# Reworking a minibinder against a TonB C-terminal domain protein

The starting design was an 85-residue minibinder that met its target through two helices and the adjoining loops. The target was a TonB C-terminal domain-containing protein from an unclassified Bacteroidota organism, possibly just one domain of it.

Target sequence: MKYGLLFLFLMSFAVGQAQVNQQVRVDREASFPGGDEAMVAYIWQNLQPTEASKGNVIMGDIIVSVDILPDGRPENFVFLQKVGMGIDEQVQELLSKKTFVASIQNGIEVKMNIVLTIPIRARH

Starting binder: QKLSLRAYARVLAGMPDFSSLEIASFLMFYYYDEEPFPDEIIERNAKELVELVKEAKKLSEEEFDERFDKIAEKVLKEYEEAEAQ

The two are predicted to dock like this:
């Protein structure tokens, strides 16, 4: 009885400490270099008119899921929302040319899926 | 994640080909995430909105939002008055 209560206290403390040590820590999220502001600026400055977009004002958001590899290469683009008119394909190509900042988890660069929301404001 | 209004304004400020009406409309639409206000109302307020966009780099997030809220409040009041007539 006397040592049994002390043992239970010590075991409870040790279990609590072990659970804390097993948590995944995200040290850095994957992102476009310079962040979302730089991404939108890069895309807007490099979009070109298409035959389909002539005479139209496009106001909408592209929402795209992409995997960022440990070396920063983007892959596996899945469009959750498109704006059409040939713009989505340009955005994918522009993003594919960039080396992203990879995620770091527990001190190690890892693949991370991110969702990018890209406001598109195109004219003419 | 969505850009802050100030960050969005900084992107707008970097675009040489947008008119004052377009800059003002895009800023208001981004904030409200709805149909743009009537062009007449946007145009009446476009000078203030464009000046705010040009100053976005110099302002803190809080200062930008405070100035925007004052302009947006004026735009909303004008819209409500126009609808009442």
């Amino acid at each position: 009885m006397k040592y049994g209560l002390l043992f239970l206290f010590l075991m409870s403390f040790a279990v609590g400490q072990a659970q804390v040590n097993q948590q995944v820590r995200v040290d850095r999220e994957a992102s476009f270099p310079g962040g979302d502001e730089a991404m939108v600026a890069y895309i807007w400055q490099n979009l070109q008119p298409t035959e389909a977009s002539k005479g139209n004002v496009i106001m909408g958001d592209i929402i795209v899921s992409v995997d960022i590899l440990p070396d920063g290469r983007p892959e596996n683009f899945v469009f959750l929302q498109k704006v059409g008119m040939g713009i989505d394909e340009q955005v994918q190509e522009l993003l594919s040319k960039k080396t992203f900042v990879a995620s770091i988890q527990n001190g190690i660069e890892v693949k991370m899926n991110i969702v990018l929301t890209i406001p598109i404001r195109a004219r003419h | 994640q969505k850009l802050s209004l100030r960050a969005y304004a900084r992107v707008l400020a970097g675009m040489p080909d947008f008119s004052s009406l377009e800059i003002a409309s895009f800023l208001m639409f981004y904030y409200y995430d709805e149909e743009p206000f009537p062009d007449e109302i946007i145009e009446r307020n476009a000078k203030e909105l464009v000046e705010l966009v040009k100053e976005a780099k110099k302002l803190s997030e809080e200062e930008f939002d405070e100035r925007f809220d004052k302009i947006a409040e004026k735009v909303l009041k004008e819209y409500e008055e126009a609808e009442a007539q």

All structures were computed, and the effect of each replacement was inferred from those predictions rather than measured.

The binder's L3 and first helix lay along a target helix spanning D36 to W44, with binder Y8, V11, L12, M15 and F18 gathered around the target's W44. The binder's second helix faced the target's strands, placing F26 and F29 against M59, Y30 against P119, and E22 in a salt bridge with R123. Each round was compared with the best design up to then, called the reference.

## Round 1: A7V

A7V made the design a far poorer predicted binder. In the binder's first helix, A7 had rested against the target's E37, but valine yielded no reliable binding arrangement. Its branching close to the backbone may have crowded the two helices. The start remained the reference.

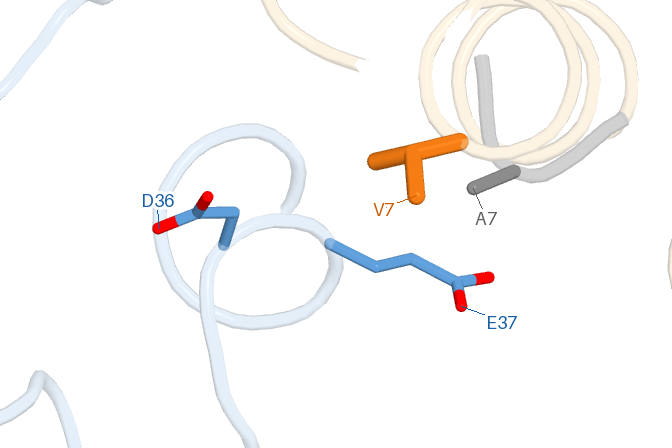
A7V beside target D36 and E37, with the old side chain gray, the new one orange and target residues blue. Throughout, dashed lines are the polar contacts of just the one model drawn; the text follows the consensus of the predictions, so the two can differ.

## Round 2: A7G+S25E+F29Y

With A7G+S25E+F29Y, the modelled interface improved. Binder G7 only grazed the target's E37, which binder V11 now reached. In the second helix, E25 brushed target M59, whereas serine had made no consistent contact. Y29 kept the packing on M59, added a hydrogen bond to its backbone and also met target R121. No replacement could be credited individually, and all three entered the reference.

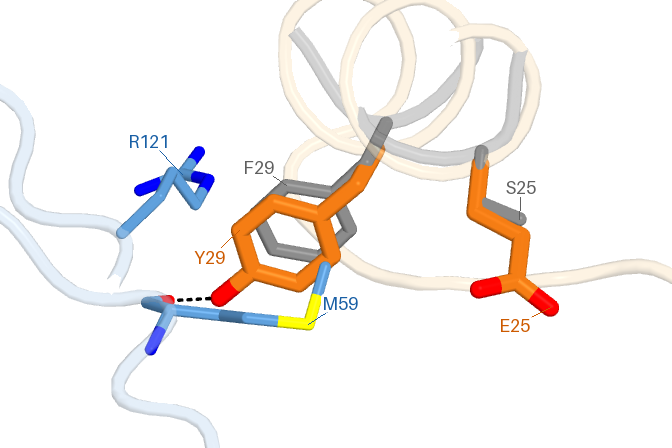
F29Y and S25E with target M59 and R121.

## Round 3: F18Y

Predicted affinity was much lower with F18Y. From the loop between the binder's helices, F18 had packed against the target's W44 and R123. Tyrosine left W44 and only skimmed target R121 and R123, suggesting that its hydroxyl was hard to accommodate in this design. F18 was retained.

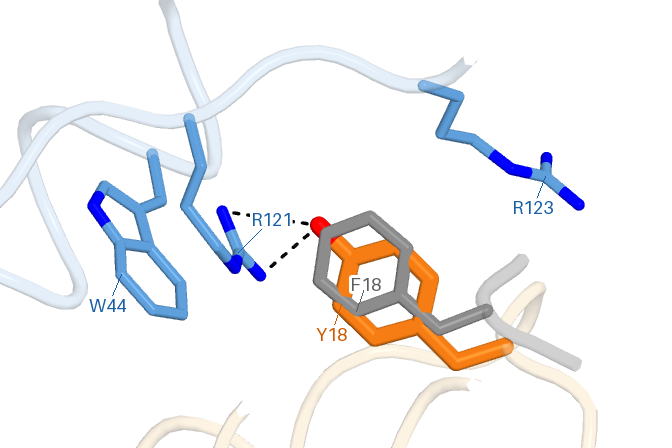
F18Y with target W44, R121 and R123.

## Round 4: Y8F

Y8F gave a better predicted binder. The first-helix ring stayed against the target's W44 and P119, and its hydrogen bond to R121 gave way to packing. Binder F18 gained target A122, while binder Y29 lost R121. The site seemed to prefer a nonpolar ring, perhaps because the hydrogen bond had not repaid the cost of taking a hydroxyl out of water. This variant became the reference.

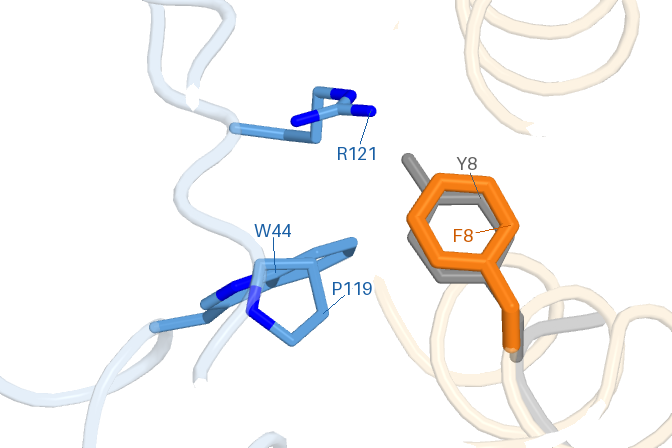
Y8F with target W44, P119 and R121.

## Round 5: E22Q

The modelled interface deteriorated sharply with E22Q. In the binder's second helix, E22 had packed against the target's R123 and formed a salt bridge with it. Glutamine, similar in size but neutral, held no lasting contact, and the binder shifted on the target. The charge had probably helped to anchor it. E22 stayed.

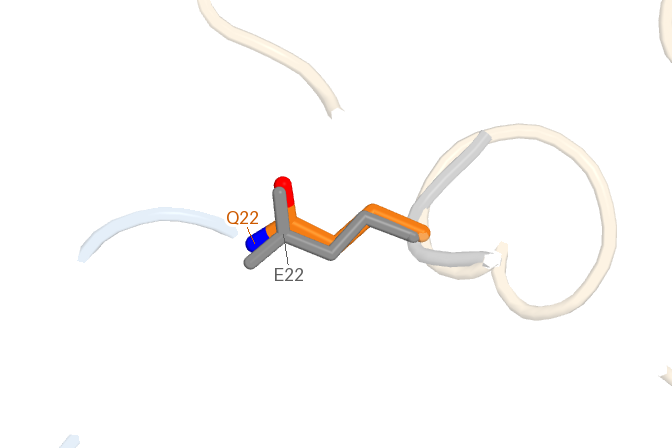
E22Q, with the old binder laid onto the new pose and no target residue near enough to draw.

## Round 6: K2R

K2R raised predicted affinity. Near the binder's N-terminus, lysine had scarcely reached the target's D61 and T117. Arginine formed a salt bridge with D61 and packed against T117. Its longer reach and broad charged group apparently outweighed the nearby positive charge of target R121. R2 was carried into the reference.

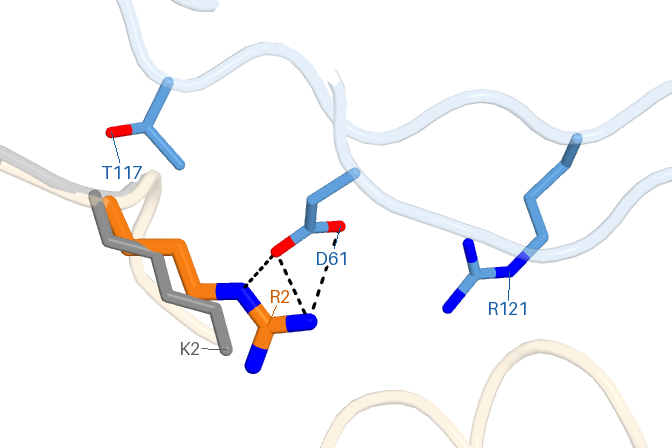
K2R with target D61, T117 and R121.

## Round 7: M15I

The M15I variant was a much poorer predicted binder. Both side chains touched the target's W44 from the binder's connecting loop, but the surroundings changed. Binder F8 lost target R121, V11 lost W44, and D17 lost its backbone hydrogen bond to R123. New contacts, binder E25 bridging to R123 and F26 meeting W44, did not compensate. Branched isoleucine may have disturbed a cluster that flexible methionine fitted, and it was discarded.

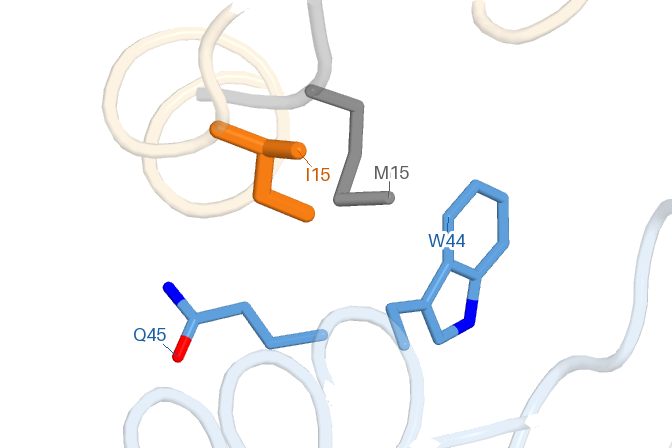
M15I with target W44 and Q45.

## Round 8: F26L

F26L lowered predicted affinity substantially. From the binder's second helix, F26 had covered the target's V57, M59 and R121, while leucine reached only R121. Binder Y29 regained R121, but F8 lost it and F18 lost target A122. Leucine was probably too small to span this patch, and the reference kept F26.

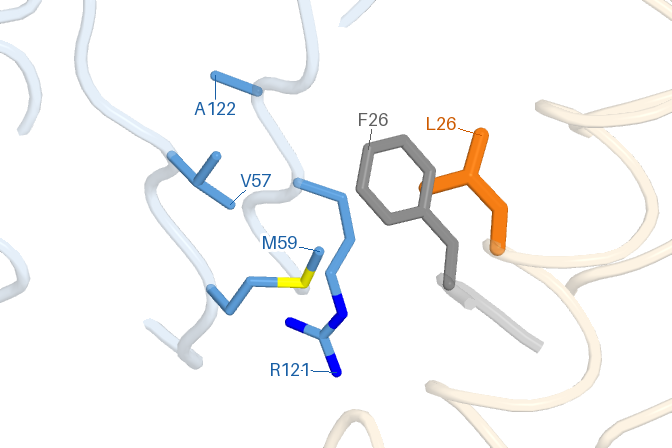
F26L with target V57, M59, R121 and A122.

## Round 9: R2Q+F18V+E22T

Under R2Q+F18V+E22T, the modelled interface deteriorated greatly. Binder Q2 kept target T117 but lost the D61 salt bridge, and V18 gave up W44 and A122. Binder T22 packed and hydrogen-bonded with target R123, whose salt bridge passed to binder E25, while D17 lost its backbone bond there. Removing two charges and a ring together left their separate costs unknown. None was adopted.

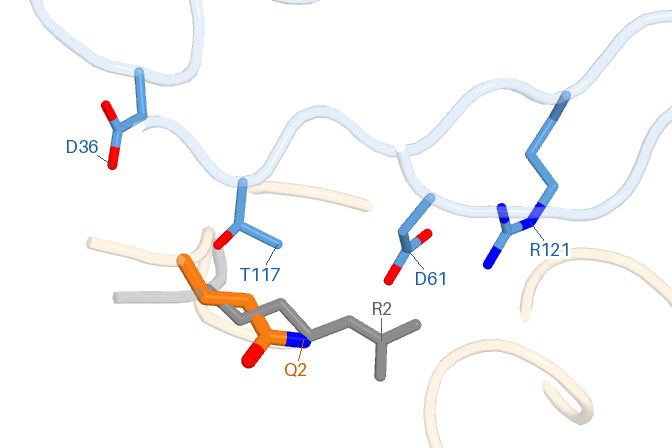
R2Q with target D36, D61, T117 and R121.

## Round 10: F8W

Predicted affinity fell steeply with F8W. Binder F8 had fitted among the target's W44, P119 and R121, whereas tryptophan produced no dependable model of the complex. The double ring was plausibly too large for that space. The reference stood.

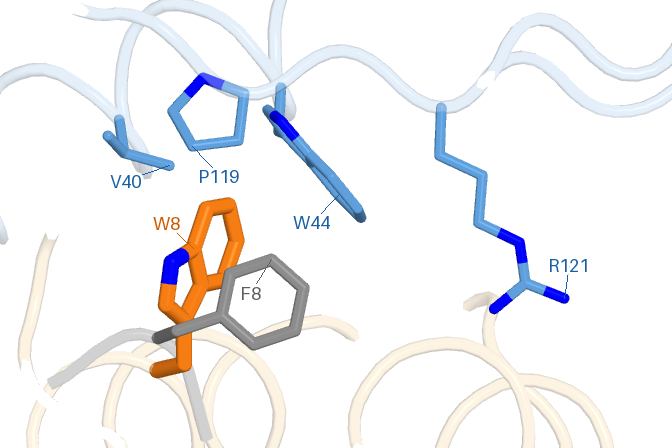
F8W with target V40, W44, P119 and R121.

## Round 11: F8H+D17E+F26L

F8H+D17E+F26L produced a far poorer predicted binder. The smaller, more polar H8 kept target W44 and P119 but not R121. Binder E17 lost the backbone bond to target R123, and L26 again missed V57 and M59. Binder R2 and F18 also lost target T117 and A122, respectively. F26L had been very costly alone, so the effects of the other two remained uncertain. All were dropped.

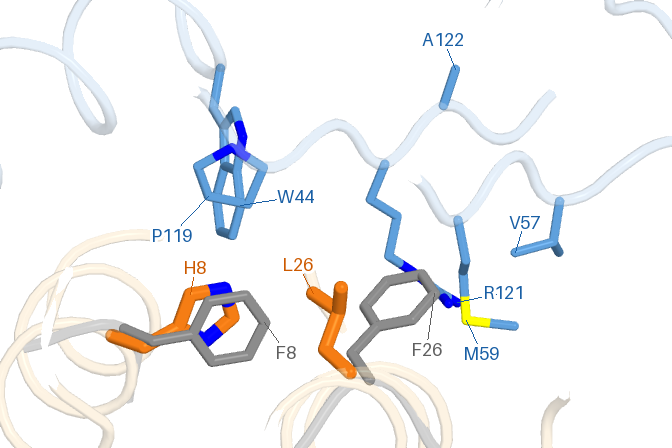
F8H and F26L with target W44, V57, M59, P119, R121 and A122.

## Round 12: F18Y

On the current reference, F18Y left predicted affinity essentially unchanged. This time the binder's tyrosine stayed on target W44 and traded packing on A122 for a hydrogen bond to the R121 backbone. Binder F26 picked up A122, and E25 bridged to target R123 as D17 lost its bond there. The contrast with round 3 suggested that tolerance for the hydroxyl depended on the background, which now included F8 and R2. The reference kept F18.

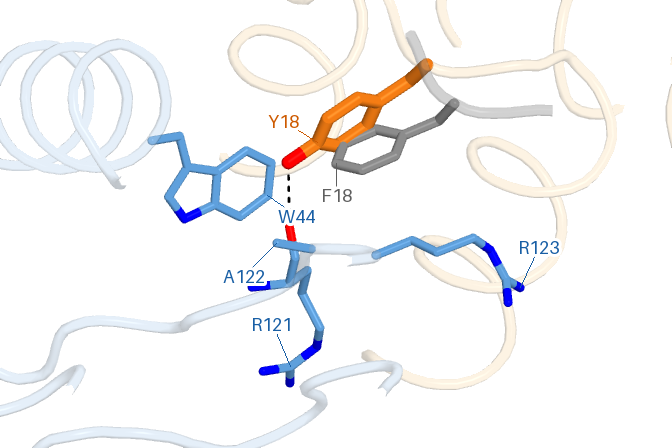
F18Y with target W44, R121, A122 and R123.

## Round 13: V11L

V11L was a poorer predicted binder. From the binder's first helix, leucine touched the same target residues as valine: E37, V40, A41 and W44. The contacts did not explain the decline, although the extra bulk may have fitted less comfortably. V11 remained.

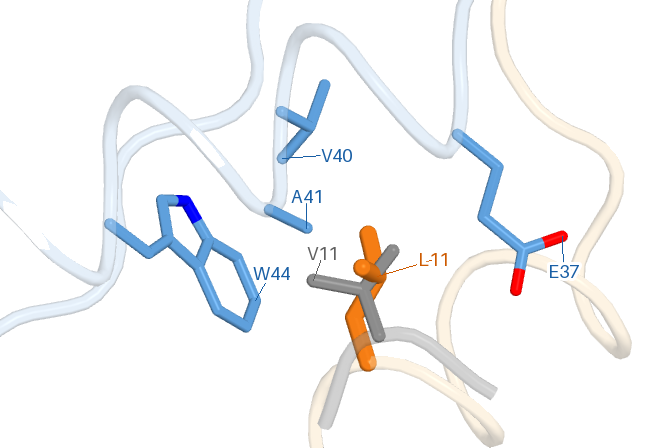
V11L with target E37, V40, A41 and W44.

## Round 14: F26I

F26I caused the modelled interface to deteriorate severely. Binder I26 kept target R121 and met W44, but lost V57 and M59. Binder Y29 gained R121, while D17 and F18 lost target R123 and A122, respectively. As with leucine, hydrophobicity seemed insufficient without the ring's reach, and the replacement was set aside.

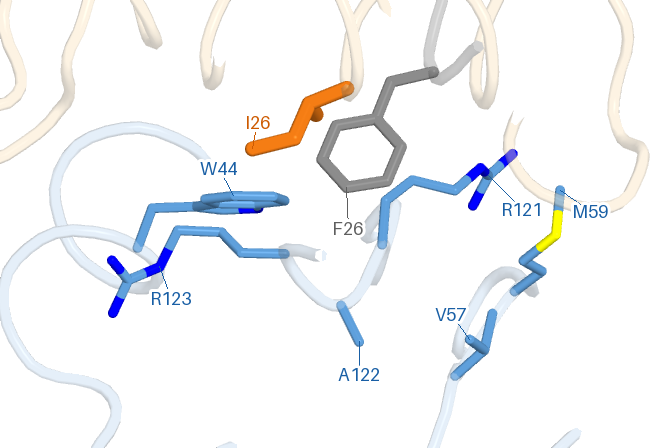
F26I with target W44, V57, M59, R121, A122 and R123.

## Round 15: V11Y

With V11Y, predicted affinity was far lower. Binder V11 had nestled among the target's E37, V40, A41 and W44, but tyrosine gave no credible bound arrangement. Together with the milder loss from leucine, this suggested little spare room against the target helix. The reference was unchanged.

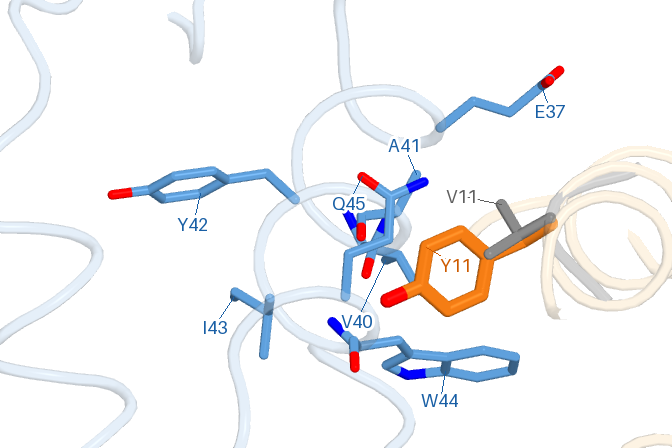
V11Y, laid onto the earlier design's pose, with target E37, V40, A41, Y42, I43, W44 and Q45.

## Round 16: G7M+F8M+R10V

G7M+F8M+R10V yielded a much poorer predicted binder. In the binder's first helix, M7 packed against target E37, M8 kept W44 and P119 but lost R121, and V10 gave up arginine's packing and salt bridge with E37. Binder V11 lost target V40 and W44. Binder F18, E22 and F26 gained packing on target R123, R121 and W44, respectively, without making up the loss. The cause could not be assigned to one replacement, and none was kept.

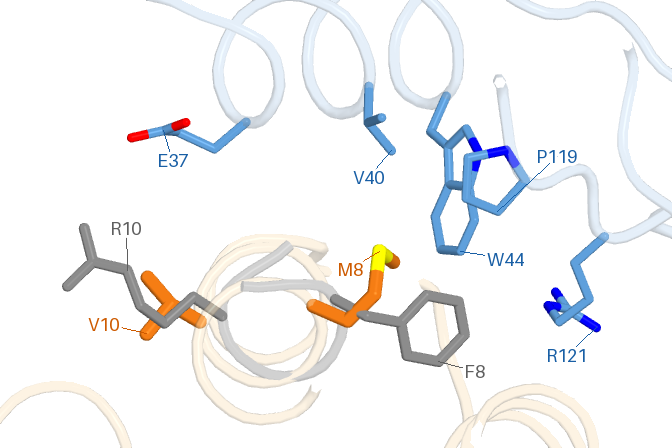
F8M and R10V with target E37, V40, W44, P119 and R121.

## The resulting design

The best design was the reference from round 6, carrying K2R+A7G+Y8F+S25E+F29Y. It was a far better predicted binder than the start, with a confidently modelled interface.

Final binder: QRLSLRGFARVLAGMPDFSSLEIAEFLMYYYYDEEPFPDEIIERNAKELVELVKEAKKLSEEEFDERFDKIAEKVLKEYEEAEAQ

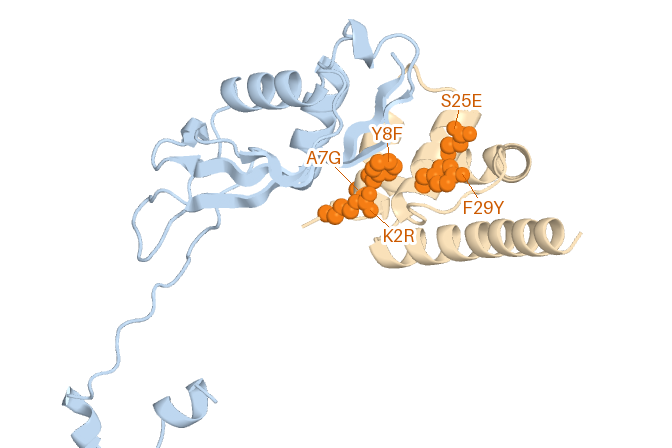
The whole final complex, with the target pale blue, the binder pale orange and side chains that differ from the start as orange spheres.

## What this target wanted

The predictions favored a closely fitted hydrophobic cluster around the target's W44: phenylalanine at binder position 8, compact valine at 11, flexible methionine at 15 and an aromatic ring at 18. Binder F26 extended that surface across target V57, M59 and R121. Binder L3, L12 and Y30 also packed at the interface but were never varied.

Around this core, the models favored complementary charges: binder R2 with target D61, and binder E22 with target R123. Binder R10 paired with target E37, though it was never tested alone. G7, E25 and Y29 were supported only as a group.

The predictions argued against valine at binder position 7, tryptophan at 8, larger side chains at 11, isoleucine at 15, leucine or isoleucine at 26, and neutralizing E22. Tyrosine offered no gain at 18 and was less favorable than phenylalanine at 8, even though it could form a hydrogen bond at either position.